A methionine at the very start of the chain stood out in this site on a bacterial DUF4160 domain-containing protein. The site also took in charged loops and strands bearing hydrophobic, histidine and basic side chains.

Target sequence: MPTVLQVGPYSFIFFSSDRGEPPHIHVKRDKQIAKFWLDPVSLEKNRGFKEHELNQIDRLVAEH

The starting design, a helical minibinder of 86 residues: SNLSSEERVELARILSRIYRALMRREFRARRRGRRGRGEARMLAEDISIIERALTVLARKSPRARRIFAEAEFNALEEEAEEEAEQ

This is the structural model for those sequences.
Amino acid sequence: MPTVLQVGPYSFIFFSSDRGEPPHIHVKRDKQIAKFWLDPVSLEKNRGFKEHELNQIDRLVAEH
Amino acid sequence: SNLSSEERVELARILSRIYRALMRREFRARRRGRRGRGEARMLAEDISIIERALTVLARKSPRARRIFAEAEFNALEEEAEEEAEQ
Repeated sequence: MPTVLQVGPYSFIFFSSDRGEPPHIHVKRDKQIAKFWLDPVSLEKNRGFKEHELNQIDRLVAEH
Repeated sequence: SNLSSEERVELARILSRIYRALMRREFRARRRGRRGRGEARMLAEDISIIERALTVLARKSPRARRIFAEAEFNALEEEAEEEAEQ
């Protein structure tokens, strides 16, 4: 099962293995879900987040 | 002998369908709060087993990796949609 970290309105979801992929996380809020690579931090896939929200998430990912 | 590339992909498809079904059930059990906690824990154990099998396939096959990554994302998307509904 993934580890979940709640930061403000966002749920950050970490799976225990990378499944042969570079380090990444998922971010969820309401119906929105996105996937970010971590090295370097960059958006891979977005469903429903607006650009200002993605910018906010990007900063939060960088802090962790 | 080892599985062929095509056999790995087919198994990844099968396990990914099971993975998504288990993820939906585990989420729904958690939504029941204390009443669903035991079921959610049992489902989480089953999910972990499926995840380990898919991880092995994903390390050996880029196609299996993509199938698993898509299943993972779609499962989380379904969870987010259900949480948003009242």

All structures and binding outcomes here were computed, and none was checked by experiment. Each design was built on the best one so far, called the reference, and its changes were kept only if it became the new reference.

## Design 1: position 72

The first change was E to D at position 72, in helix 3. The starting design had no reliable placement on the target, so the glutamate had no assignable partners. The variant scored below the start. It could not be placed reliably either, leaving no contacts to explain the difference.

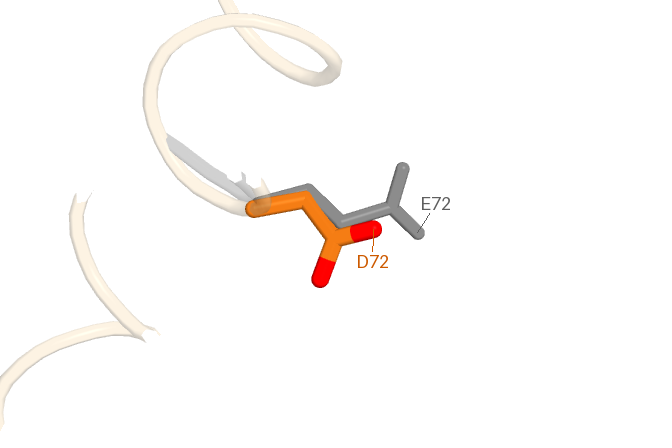
E to D at position 72, with the old binder laid onto the new pose, the old side chain gray and the new one orange; target residues, blue in other close-ups, were too distant to draw. The close-ups each come from a single predicted structure, whose polar contacts are dashed; the text counts only contacts that most of the models share.

## Design 2: position 73

F to W at position 73 changed the next residue, whose partners were likewise unknown. The calculation favored this design, and it became the reference. The binder now took a defined position, with W73 against target H26, I33, A34, K35 and K45. The larger ring probably anchored helix 3 by covering more of these strands, including the nonpolar stems of the lysines.

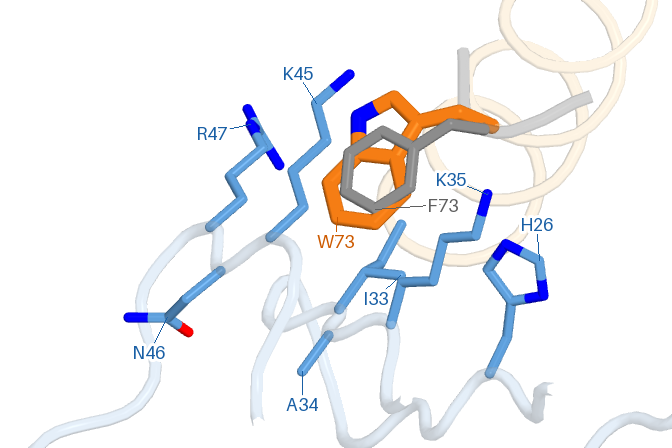
F to W at position 73, with target H26, I33, A34, K35, K45, N46 and R47.

## Design 3: position 77

E to A at position 77, a turn further along, replaced a glutamate that lay against target I33 and formed a salt bridge with target R47. Predicted binding was far stronger, and the change was kept. A77 still touched I33 and made a backbone hydrogen bond to R47. Elsewhere, binder Y19 and E72 gained hydrogen bonds to target R19 and H24 respectively, while a few loop contacts disappeared. A small side chain may have let the helix settle better, outweighing the lost salt bridge.

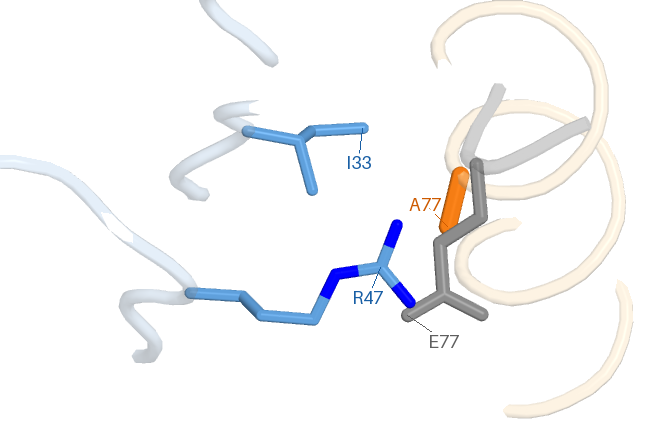
E to A at position 77, with target I33 and R47.

## Design 4: position 81

E to R at position 81 reversed the charge of a helix 3 residue that touched target K31 and paired with target R47. The change was expected to hurt. The arginine only grazed K31, and both the salt bridge and binder A77's hydrogen bond to R47 were gone. This basic patch probably repelled another positive charge.

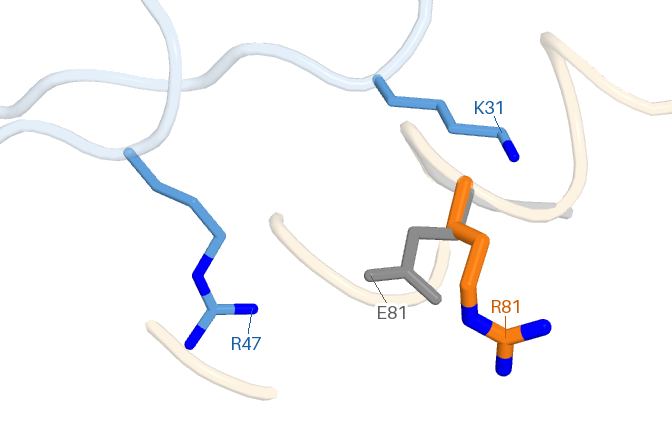
E to R at position 81, with target K31 and R47.

## Design 5: positions 26 and 68

This design combined E to D at position 26, which rested on target M1, with F to Y at position 68, which rested on target R19. It scored far below the reference. Both contacts persisted, and Y68 hydrogen-bonded to R19, but binder Y19 lost its own bond to that arginine and binder M23 left M1. The new hydroxyl may have competed with Y19, though neither change was tested alone.

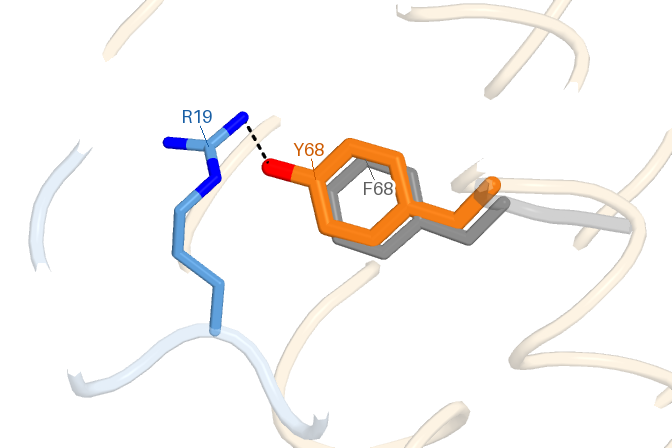
F to Y at position 68, with target R19.

## Design 6: position 83

E to F at position 83 replaced the salt-bridge partner of target K28. The result was expected to be a much weaker binder. The ring found no lasting contact, and binder L76 and A80 came away from target I13 and K28. Binder E79 paired with K28 instead, apparently a poor substitute for an acid at position 83.

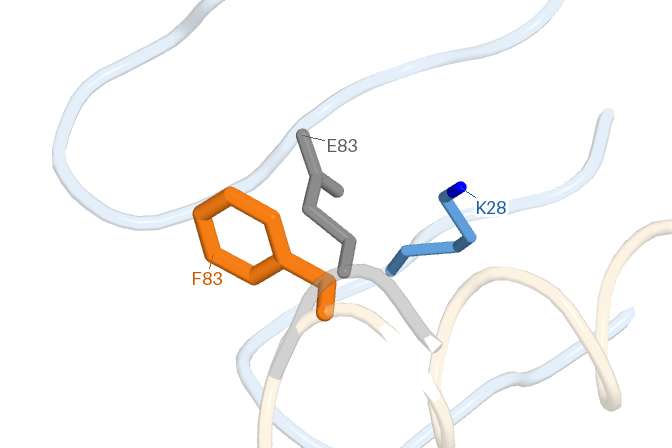
E to F at position 83, with target K28.

## Design 7: position 30

R to L at position 30, in helix 1, changed a residue that only brushed target M1. The calculation disfavored it. Leucine did settle against M1, but binder M23 and I47 lost their hold on that methionine, so the new contact seemed to come at the expense of existing ones.

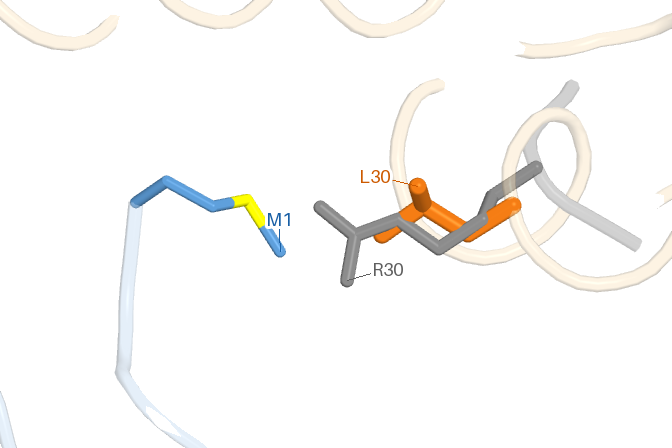
R to L at position 30, with target M1.

## Design 8: positions 44 and 77

A to G at position 44 came with A to K at position 77. The first alanine touched target M1, and the second target I33 and R47. Predicted binding was far weaker, and the binder could no longer be placed with confidence. Glycine may have loosened helix 2, and lysine may have brought bulk and like charge near R47, but their effects could not be separated.

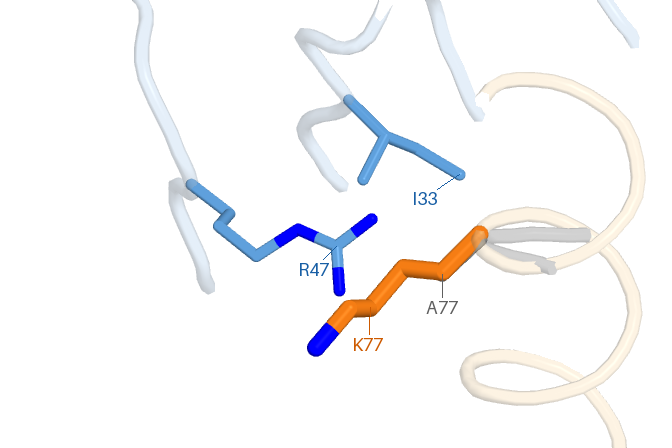
A to K at position 77, with the variant laid onto the earlier design's pose beside target I33 and R47.

## Design 9: position 27

F to W at position 27 enlarged a helix 1 ring that lay against target M1. This design scored below the reference. The tryptophan made no consistent target contact, suggesting that it did not fit the space phenylalanine had filled.

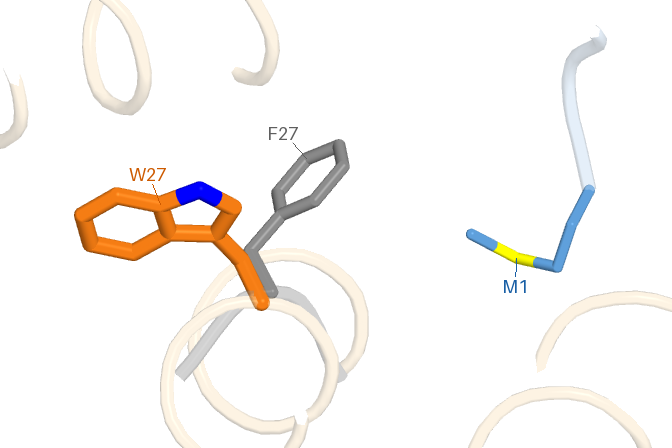
F to W at position 27, with target M1.

## Design 10: positions 51 and 65

E to R at position 51 was paired with R to A at position 65. The glutamate formed a salt bridge with target R19, and the arginine leaned on target E21. The pair was strongly disfavored by the calculation. Binder R51 reached target F15 but sat near the positive R19, A65 had no stable partner, and binder Y19 lost its hydrogen bond. Repulsion was a plausible cause, although the missing E21 contact could also have mattered.

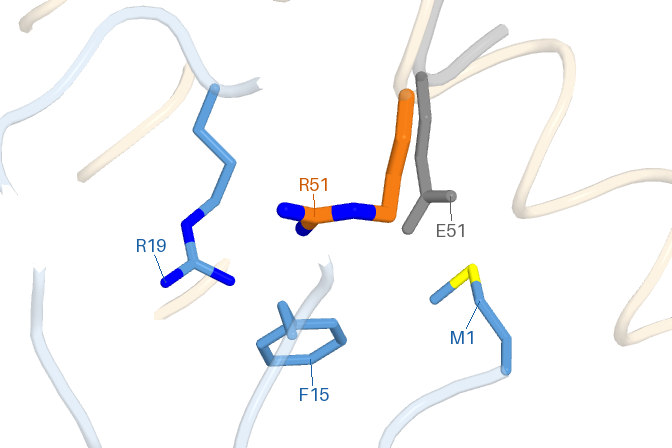
E to R at position 51, with target M1, F15 and R19.

## Design 11: position 77

A to Y at position 77 replaced the alanine beside target I33 and R47. Predicted binding was weaker. Tyrosine touched both and hydrogen-bonded to R47, yet binder E81 slipped off target K31. As with glutamate, a larger side chain here may have kept the helix from seating well.

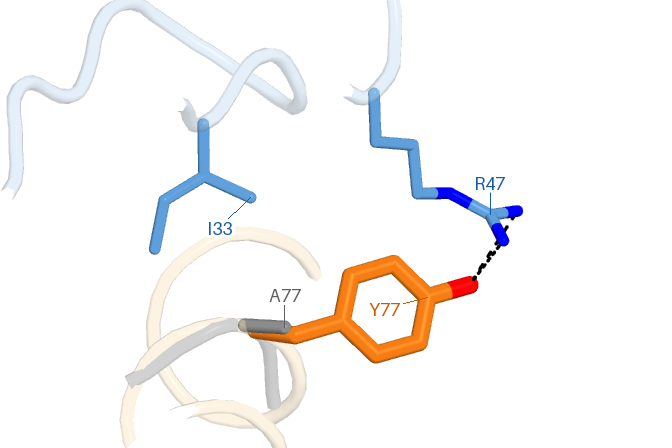
A to Y at position 77, with target I33 and R47.

## Design 12: position 79

E to S at position 79 altered a residue in marginal contact with target K28. The design scored below the reference. Serine was just as marginal, while binder A77 lost its bond to target R47 and binder E81 left target K31. The acid may have helped through longer-range attraction to this basic surface.

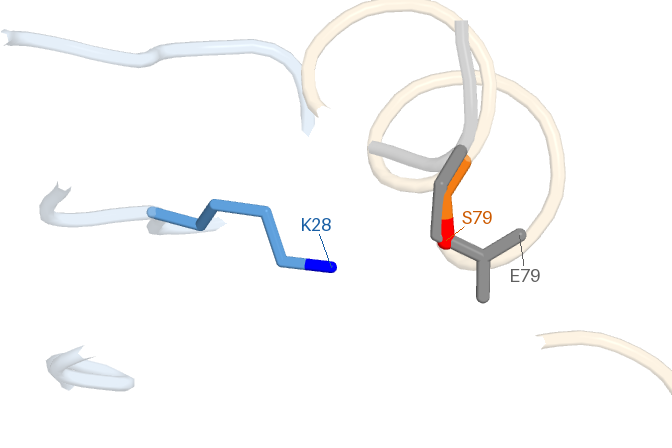
E to S at position 79, with target K28.

## Design 13: position 26

E to I at position 26 put a branched hydrophobic residue where glutamate lay along target M1. This was expected to hurt greatly. Isoleucine made no lasting contact, and binder M23 shifted from M1 to target P2. Glutamate's flexible stem perhaps suited the methionine better, and its charge may have complemented the target's amino terminus.

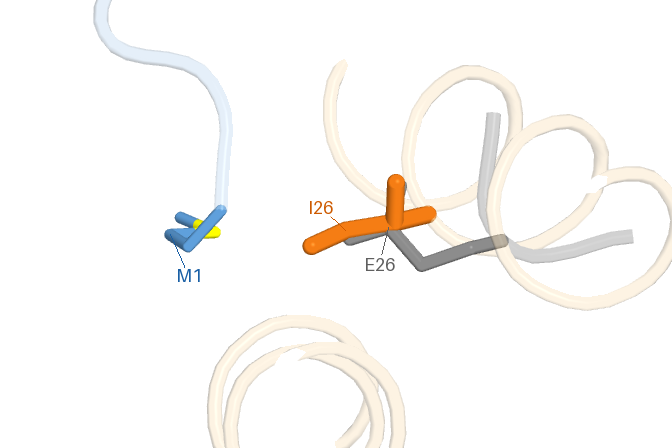
E to I at position 26, with target M1.

## Design 14: positions 26 and 68

E to Y at position 26 and F to K at position 68 changed residues touching target M1 and R19 respectively. The design was expected to be a far weaker binder. Y26 stayed on M1, but K68 had no steady partner, and R19 lost its polar bonds to binder Y19 and E51. Trading a ring for a positive charge may have unsettled that arginine, though the tyrosine's share was unknown.

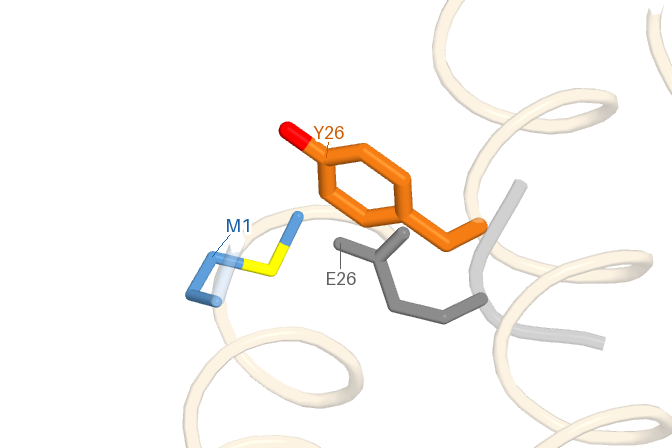
E to Y at position 26, with target M1.

## Design 15: position 47

I to F at position 47 enlarged a helix 2 residue in contact with target M1. The calculation disfavored the change. The ring touched both M1 and target F15, while binder M23 moved from M1 to F15. The extra bulk probably disturbed the fit around the methionine.

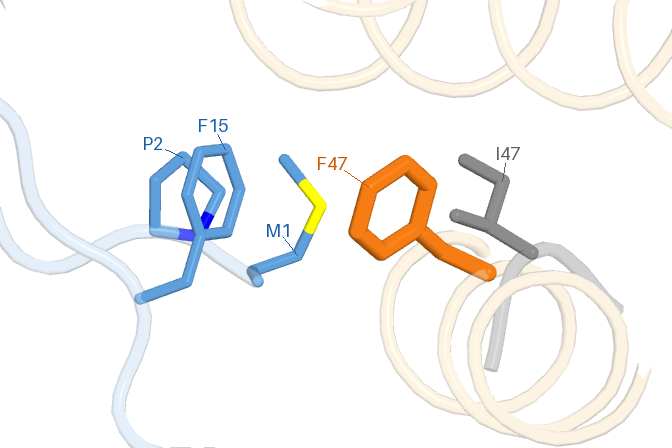
I to F at position 47, with target M1, P2 and F15.

## Design 16: position 69

A to V at position 69 changed a helix 3 residue that just reached target E21 and K35. It scored far below the reference. Valine pressed against E21, binder R65 lost that contact, and the hydrogen bonds from binder Y19 and E72 to target R19 and H24 disappeared. The branched side chain may have acted as a wedge.

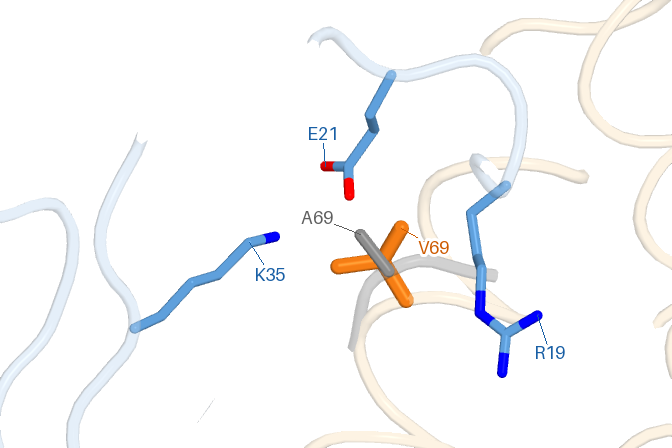
A to V at position 69, with target R19, E21 and K35.

## Design 17: positions 44 and 80

A to V at position 44, beside target M1, accompanied A to V at position 80, beside target K28 and K31. Predicted binding was much weaker. The valines kept those contacts and V80 added target I33, but binder W73 lost target N46 and R47. Crowding at either position could have shifted the binder.

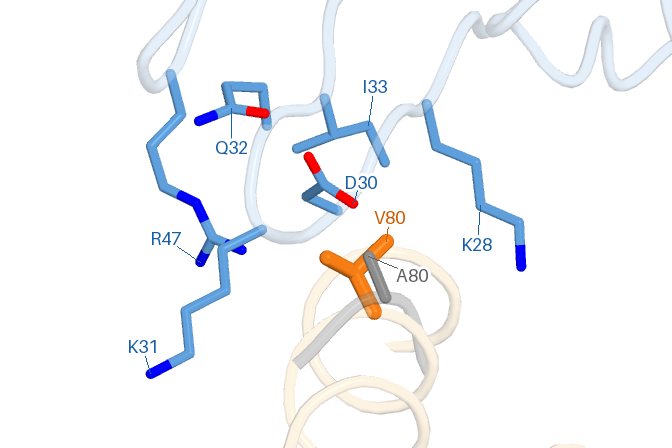
A to V at position 80, with target K28, K31, I33 and R47 among the residues drawn.

## Design 18: positions 81 and 85

E to D at position 81 and E to D at position 85 shortened two acids. Binder E81 touched target K31 and paired with target R47, while E85 hardly reached K31. The design scored above the reference and replaced it. D81 kept the R47 salt bridge and D85 formed one with K31, although binder A77's hydrogen bond was lost. Giving each basic residue its own partner probably helped, but neither change could be credited alone.

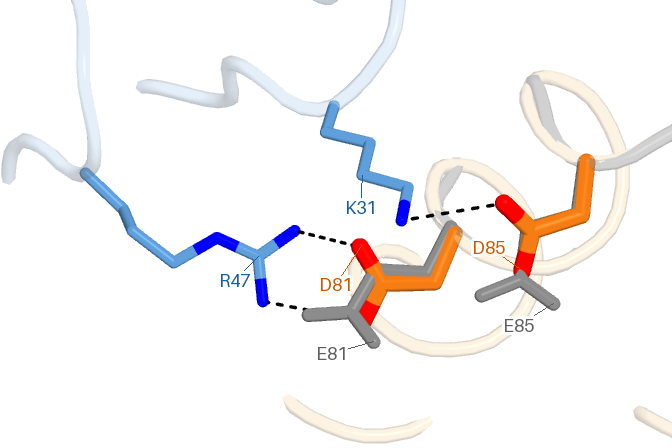
E to D at positions 81 and 85, with target K31 and R47.

## Design 19: position 51

E to W at position 51 replaced the acid paired with target R19. The calculation strongly disfavored it. Tryptophan lay on target M1 and F15, but binder M23 and E26 left M1, and binder Y19 lost its bond to R19. The added hydrophobic contact apparently could not repay the disruption around both target residues.

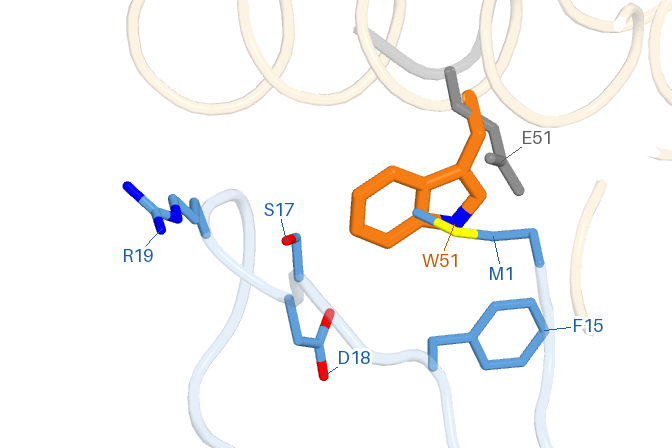
E to W at position 51, with target M1, F15, S17, D18 and R19.

## What the predictions favored

Design 18 was the best overall: SNLSSEERVELARILSRIYRALMRREFRARRRGRRGRGEARMLAEDISIIERALTVLARKSPRARRIFAEAEWNALAEEADEEADQ

It carried W73, A77, D81 and D85, scored far above the start, and had a confidently modeled interface.

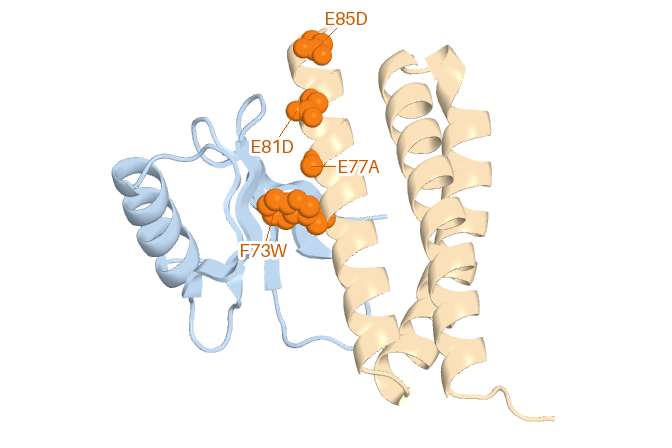
The final complex, with the target pale blue, the binder pale orange and side chains that differed from the start as orange spheres.

On the target's strands, the predictions favored tryptophan at binder position 73, flanked by E72 bonding to target H24 and L76 covering target I13, F15 and H26. Alanine was preferred at positions 69 and 77, and possibly at 44 and 80, which were changed only alongside other positions. Acids at 81, 83 and 85 matched target R47, K28 and K31, with glutamate also preferred to serine at 79.

Among the loops, target R19 was best served by an acid at binder position 51, together with Y19, F68 and E72. Target M1 sat among binder M23, E26, F27, A44 and I47, and no design that altered this group was favored. The changes to avoid, by these predictions, were removing the acids that paired with target R19 and K28, placing positive charge near the target's arginines, and adding bulk around its terminal methionine or at the small positions of helix 3.